A tyrosine in a loop is the landmark of this site on an ABM domain-containing protein from Bacillaceae. The site also takes in the strand that follows the loop and a helical surface with both hydrophobic and charged side chains. The binder is a helical minibinder of 92 residues.

Target sequence: MVVEHAMLIIKKELVEEFIKTINEAFPILSSSEGYLSHKLLRNKENPTQFILVVNWRNLEDHLDGFVGSAKFKKWDSILSRFYDSYPNVLHYTEVTYWV

Starting binder: SNMTFDEKLDELGFLLRQLAHRDWGVDSKIAGALQDFARAAEARDPAARAGIVELMRKVQRQINETPKTKKKTLAGLRAIRAYLEALNRDLN

The two are predicted to dock like this:
Amino acid sequence: MVVEHAMLIIKKELVEEFIKTINEAFPILSSSEGYLSHKLLRNKENPTQFILVVNWRNLEDHLDGFVGSAKFKKWDSILSRFYDSYPNVLHYTEVTYWV
Amino acid sequence: SNMTFDEKLDELGFLLRQLAHRDWGVDSKIAGALQDFARAAEARDPAARAGIVELMRKVQRQINETPKTKKKTLAGLRAIRAYLEALNRDLN
Repeated sequence: MVVEHAMLIIKKELVEEFIKTINEAFPILSSSEGYLSHKLLRNKENPTQFILVVNWRNLEDHLDGFVGSAKFKKWDSILSRFYDSYPNVLHYTEVTYWV
Repeated sequence: SNMTFDEKLDELGFLLRQLAHRDWGVDSKIAGALQDFARAAEARDPAARAGIVELMRKVQRQINETPKTKKKTLAGLRAIRAYLEALNRDLN
């Protein structure tokens, strides 16, 4: 399992419309093979900033399966107008022990 | 192709956001300059002419510095370069 962390910085005047629009767009994301779950987090200190957390079966399902697909182009075409800057996207694996 | 200037700008933006999902390390080295160029180009600011030349140089540097094993990162950078070359012809 791989965790995608996408930091999204949203134009201040468009935040409420963004929340509605991304919630309507989630079926595009969740239809991708290897998608497991997601959550959308809003930064309390800077409320124009969000983190989209997506759990994937593996990294290739995100990078090749979704990002390389027509689904991603549609996802991007719906959401890109809201971004105040480009997404900052990193991938993580869960750490189960502290050593 | 028969793409307008604004359609090329839109596709450049898409390619940048696609790269951001695939390779943060490479994307972070060019994304600020790409965004600055796109904003100037949308506003029809004359600074777009100097900005695109500098951006093309940064993109070429990243192509040269990116390991050949990062095939999809390199493909994204080369697509970005191709759109910058076409936009540069439109601006000049």

All structures and outcomes here are computed rather than measured, with each change in binding taken from how a structure prediction model rates that variant's interface.

At the start, binder helix 1 lays F14, R17, Q18 and H21 across a surface that includes target V67, F72 and D76, while binder L16 meets the loop tyrosine, Y86. Helix 2 reaches the loop and strand, and helix 4 reaches target D64. Each variant is built on and compared with the parent, the best design so far.

## Variant 1: L34G

L34G, in binder helix 2, is predicted to improve binding greatly. The leucine has no steady contact with the target, and the glycine only grazes target Y86. Nearby, binder Q35 moves its hydrogen bond from the backbone of target D84 to that of Y86, while binder W24 loses its hydrogen bond to target N88. Removing the bulky side chain may let helix 2 settle more comfortably around the tyrosine. This variant becomes the parent.

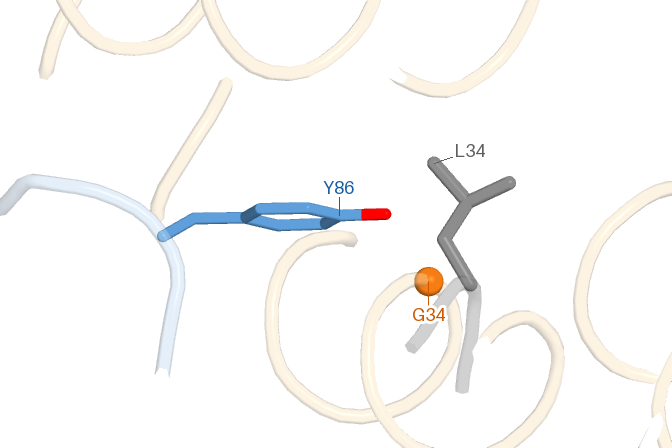
L34G beside target Y86, with the old side chain in gray, the new one in orange and the target in blue. Throughout, dashed lines are the polar contacts of just the one model drawn; the description keeps to bonds found in a majority of the models.

## Variant 2: K72H

K72H, in binder helix 4, scores below the parent. The lysine forms a salt bridge with target D64, whereas the histidine lies against the same residue and makes a hydrogen bond. Histidine is mostly neutral, so the lost charge pairing may be the cost in this parent. K72 stays.

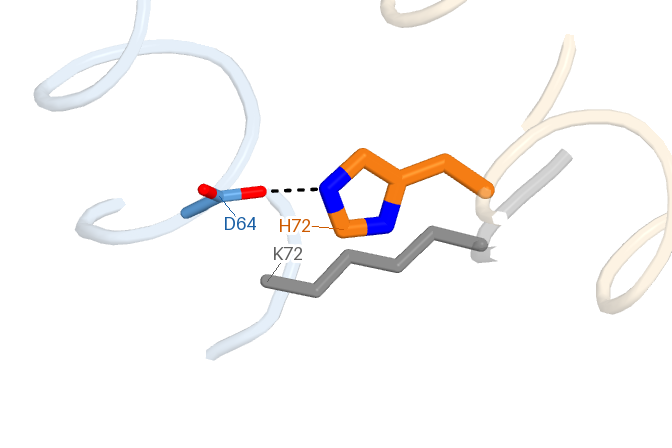
K72H with target D64.

## Variant 3: Q18Y

With Q18Y in binder helix 1, predicted binding is about unchanged. The glutamine hydrogen-bonds to the backbone of target V67 and rests on F72, and the tyrosine lies against both without that bond. Elsewhere, binder R22 gains a salt bridge to target D64 and contact with L63, and binder W24 regains its bond to target N88. These gains may offset the loss. The edit is not carried forward.

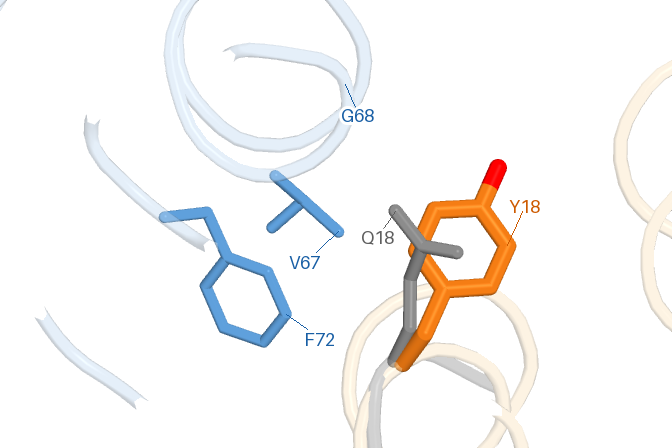
Q18Y among target V67, G68 and F72.

## Variant 4: A31L

A31L, in binder helix 2, is predicted to impair binding severely. Alanine and leucine both just brush target Y86, and the losses appear elsewhere. Binder E11 gives up its salt bridge to target K73, and binder W24 and K72 no longer pack against target L90 and D64, respectively. Such scattered changes suggest that the larger side chain shifts the way the whole binder sits. The parent keeps A31.

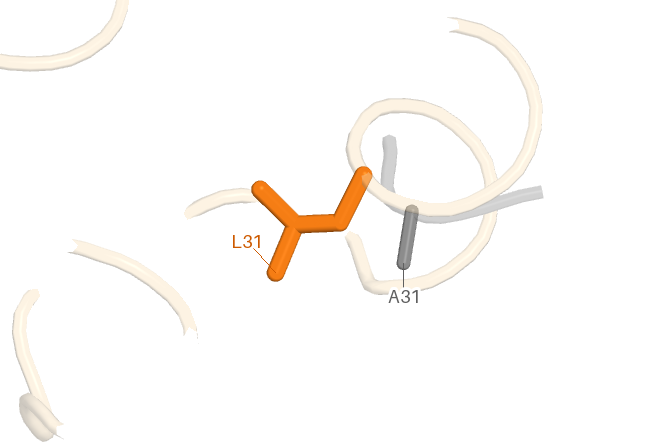
A31L, with no target residue near enough to be drawn.

## Variant 5: Q35R

The helix 2 edit Q35R scores below the parent. Arginine still lies against target S85 and Y86, but it lacks the glutamine's hydrogen bond to the Y86 backbone. The shorter amide probably suits this stretch of main chain better, and a restored bond from binder W24 to target N88 does not appear to compensate. Q35 is retained.

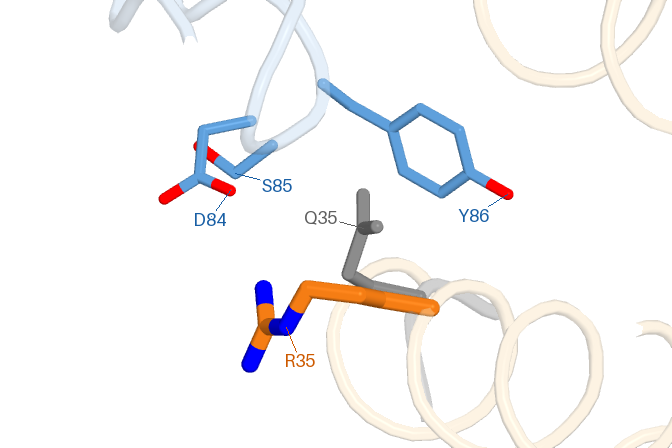
Q35R alongside target D84, S85 and Y86.

## Variant 6: Q18F

Q18F, in binder helix 1, scores far below the parent and is dropped. Like tyrosine, phenylalanine covers target V67 and F72 and forfeits the hydrogen bond to the V67 backbone, so that loss alone cannot explain the result. Target D64 gains a salt bridge from binder R22 and loses packing from binder K72. The position may need a polar group, which glutamine and tyrosine both carry, but the contacts do not settle this.

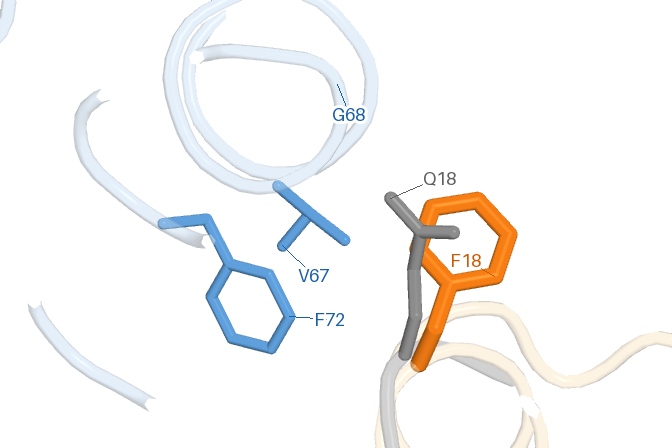
Q18F with target V67, G68 and F72.

## Variant 7: I52V

I52V, in binder helix 3, leaves predicted binding essentially where it was. Neither side chain makes lasting contact with the target, so trimming a methyl group here presumably has little effect on the interface. The parent is unchanged.

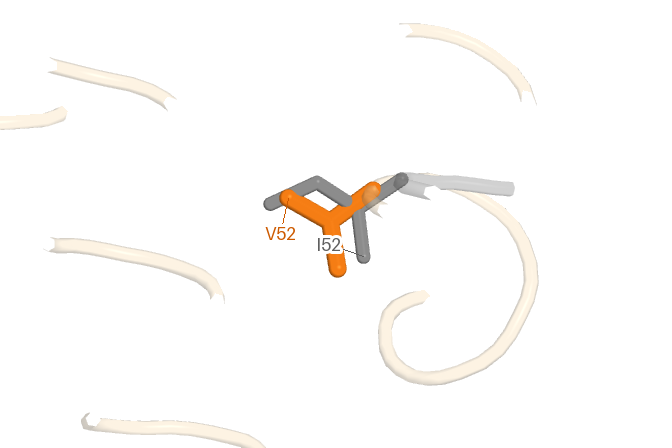
I52V, with no target residue within drawing range.

## Variant 8: H21Y

H21Y, in binder helix 1, scores level with the parent. The histidine sits against target V67, F72 and V89, and the tyrosine keeps those contacts while extending to P87. Either ring seems to cover this hydrophobic patch adequately, and the longer reach brings no predicted benefit. H21 remains.

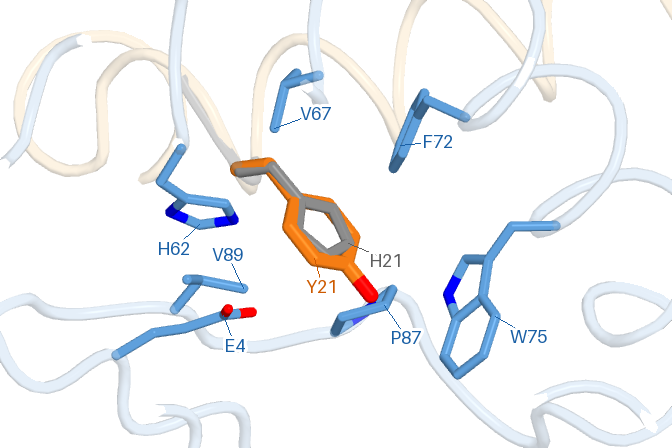
H21Y amid target E4, H62, V67, F72, W75, P87 and V89.

## Variant 9: F14Y

F14Y, also in helix 1, makes no appreciable difference to predicted binding. Both rings rest on target F72, K73 and D76. The added hydroxyl finds no new partner, which suggests that the ring itself does the work. The parent keeps its phenylalanine.

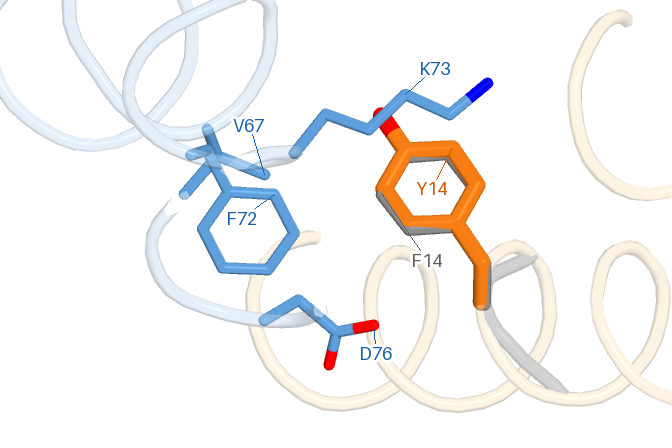
F14Y near target V67, F72, K73 and D76.

## Variant 10: F14N

F14N is predicted to impair binding sharply. The asparagine hydrogen-bonds to target D76 but loses the ring's packing against F72, K73 and D76. Binder Q18 and Q35 also lose their bonds to the target backbone, although some other contacts form. Since tyrosine is tolerated here, the likely need is a broad aromatic face, which a small amide cannot supply. The edit is discarded.

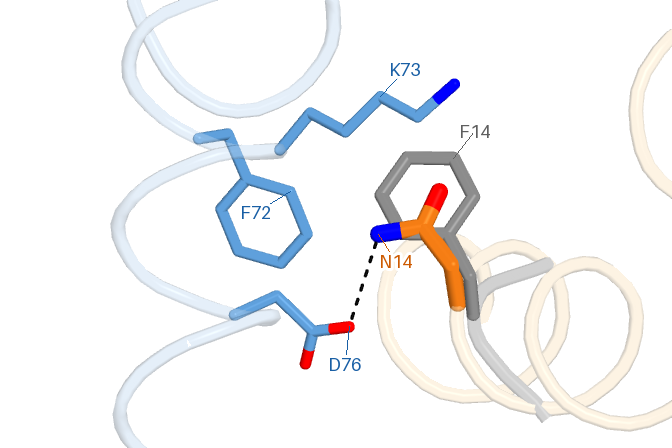
F14N with target F72, K73 and D76.

## Variant 11: R17W

R17W, in binder helix 1, scores far below the parent. The arginine stretches along target D76, S80, Y83, Y86 and P87 and forms a salt bridge with D76. With tryptophan, the binder cannot be placed reliably on the target, so its new contacts are unknown. A rigid, uncharged double ring plausibly fits poorly where a flexible, charged chain lies. R17 stays.

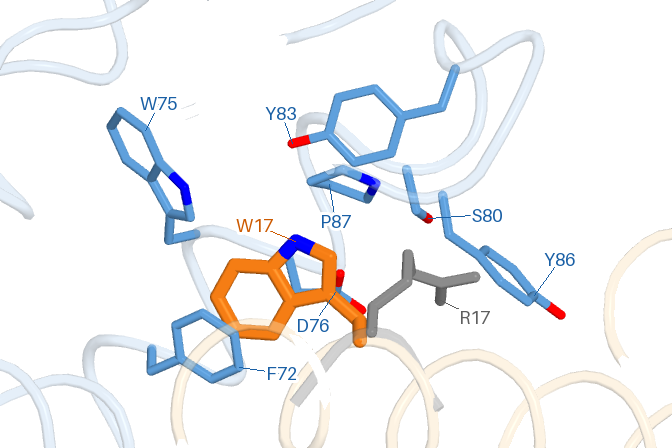
R17W laid onto the parent's pose, with target F72, W75, D76, S80, Y83, Y86 and P87.

## Variant 12: R17N

With R17N, predicted binding falls steeply. The asparagine hydrogen-bonds to target D76 and touches P87, but the salt bridge is gone, as is the packing against S80, Y83 and Y86. Both a larger and a smaller neutral residue fare badly, so this position appears to depend on arginine's combination of reach and positive charge. The parent stands.

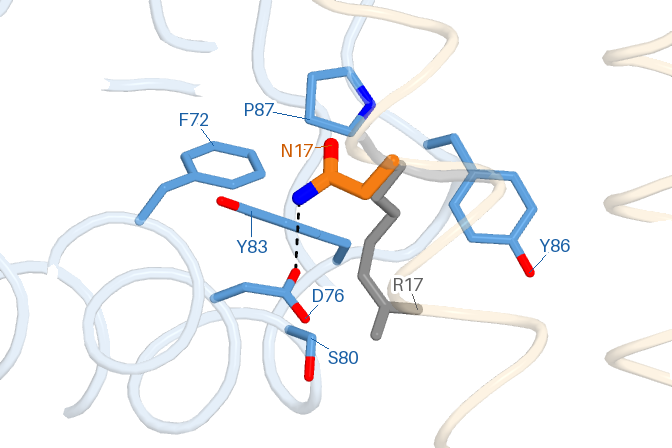
R17N among target F72, D76, S80, Y83, Y86 and P87.

## Variant 13: D27M

D27M, in binder helix 2, scores above the parent. The aspartate has no stable partner on the target, whereas the methionine lies against target Y86. Binder W24 also gains packing against target P87 and N88 and a hydrogen bond to N88, while binder Q35 lets go of target Y86. A flexible, nonpolar side chain probably suits the tyrosine ring better than a short carboxylate does, and the closer fit of W24 may contribute. This variant, carrying L34G and D27M, becomes the parent.

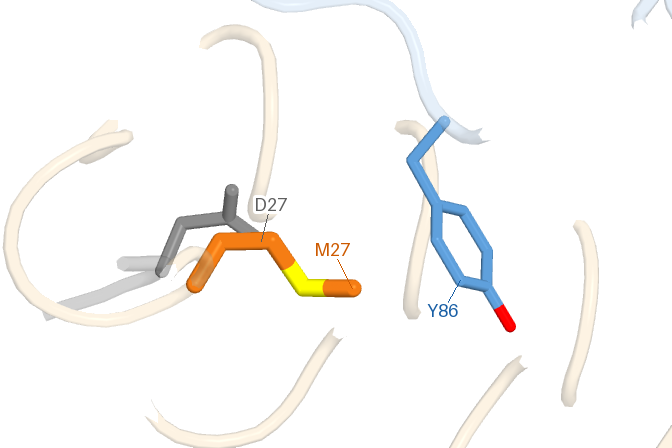
D27M next to target Y86.

## Variant 14: K72H

On the parent that now carries M27, K72H leaves predicted binding about the same. The local exchange matches that in variant 2, with a hydrogen bond replacing the salt bridge to target D64. These contacts do not explain why the outcomes differ, though a better fit at the loop could make this salt bridge less important. The lysine is kept.

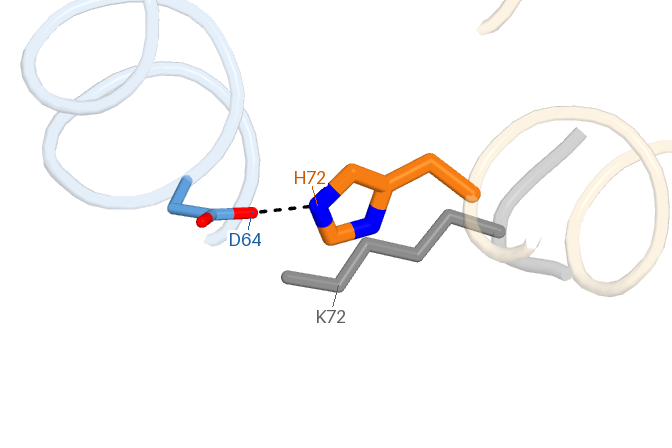
K72H opposite target D64.

## Variant 15: R22L

R22L, in binder helix 1, scores on a par with the parent. In this parent the arginine simply leans on target V67, and the leucine touches both V67 and L63. Nonpolar contact seems sufficient here, with no evident need for a charge. The edit is not adopted.

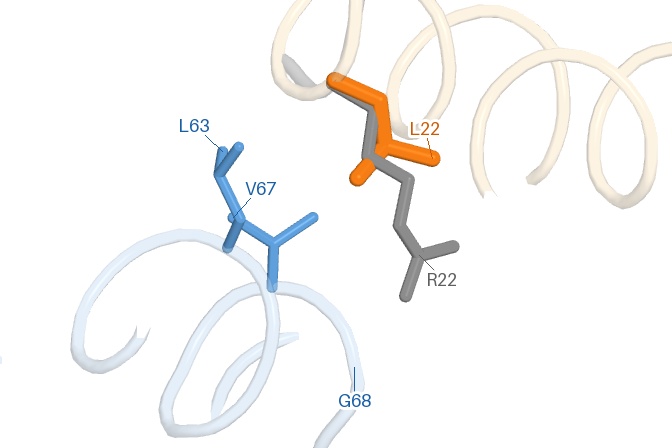
R22L with target L63, V67 and G68.

## Variant 16: L16F

Predicted binding holds steady with L16F in binder helix 1. Leucine and phenylalanine each sit against target Y86, and no other contact changes. Either hydrophobic side chain apparently serves, with no advantage in pairing one ring with another. L16 is retained.

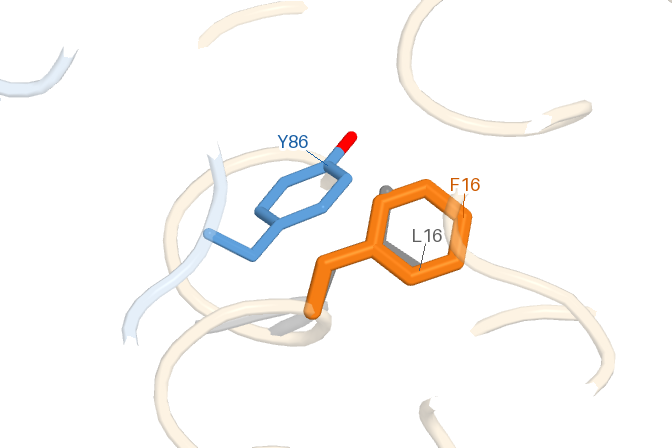
L16F beside target Y86.

## Variant 17: R39M

R39M, in binder helix 2, is predicted neither to improve nor to impair binding. The arginine makes a salt bridge with target D84 and a hydrogen bond to its backbone, and the methionine keeps no steady contact at all. These polar links may add little because water competes for them at the protein surface. The parent keeps R39.

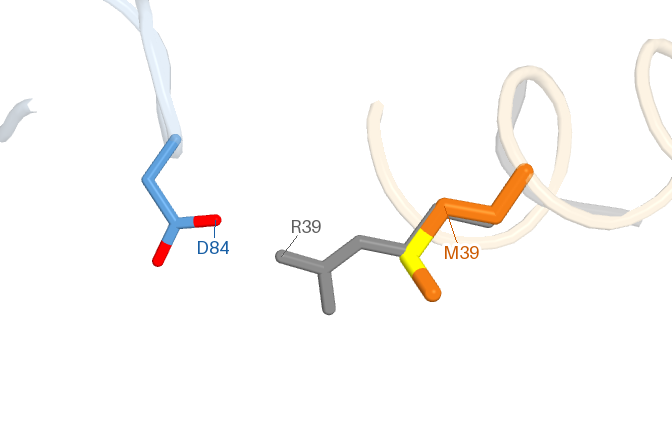
R39M with target D84.

## Variant 18: H21Y

H21Y, now on the parent with M27, again scores about even. The tyrosine keeps the contacts with target V67, F72 and V89, adds P87 and hydrogen-bonds to W75. Meanwhile binder R17 loses target P87 and binder R22 loses target V67, so the larger ring may mostly redistribute contact among neighbours. The histidine stays.

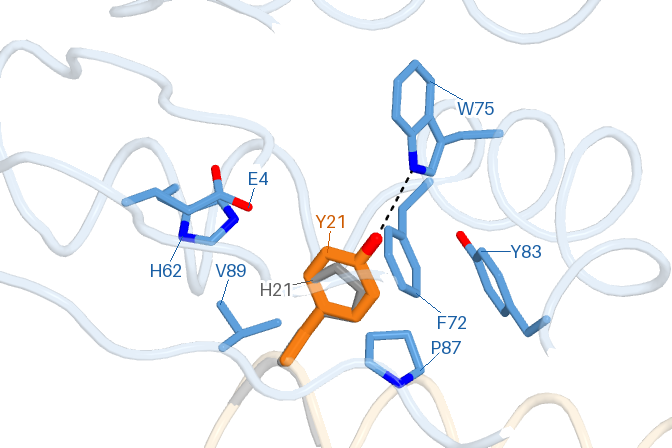
H21Y surrounded by target E4, H62, F72, W75, Y83, P87 and V89.

## The best design

The best design is variant 13, which combines L34G and D27M. It scores far above the start, and its interface is predicted with confidence.

Final binder: SNMTFDEKLDELGFLLRQLAHRDWGVMSKIAGAGQDFARAAEARDPAARAGIVELMRKVQRQINETPKTKKKTLAGLRAIRAYLEALNRDLN

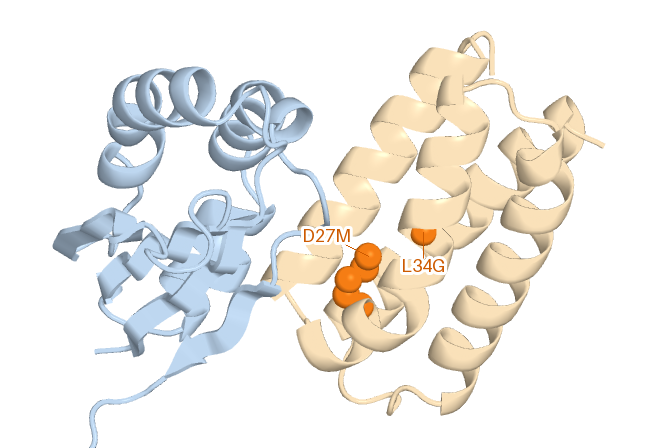
The whole final complex, with the target in pale blue, the binder in pale orange and the side chains that differ from the start as orange spheres.

## What this target wants from a binder

The predictions favor a binder that gives target Y86 both room and nonpolar surroundings. In the final model, binder L16, M27 and A31 lie against this tyrosine, and the backbone of G34 hydrogen-bonds to it. Positions 31 and 34 do best small, since leucine at either scores far lower. Methionine is favored over aspartate at 27, and position 16 accepts leucine or phenylalanine. Along the same loop, glutamine at binder position 35 is preferred to arginine. Binder W24 covers target P87, N88 and L90, although no variant tests it.

On helix 1, the predictions favor an aromatic ring at position 14 against target F72, K73 and D76, and a long, positively charged arginine at 17 paired with target D76. Asparagine at either position and tryptophan at 17 are the substitutions to avoid. Binder position 18 takes glutamine or tyrosine but not phenylalanine, and position 21 takes histidine or tyrosine over target V67, F72 and V89.

The other charges tested count for less in predicted binding. Binder R22 and R39 can each give way to a nonpolar residue, and K72 outscores histidine in only one of the two parents tried. An added contact often leaves predicted binding unchanged, and both gains come from edits beside target Y86.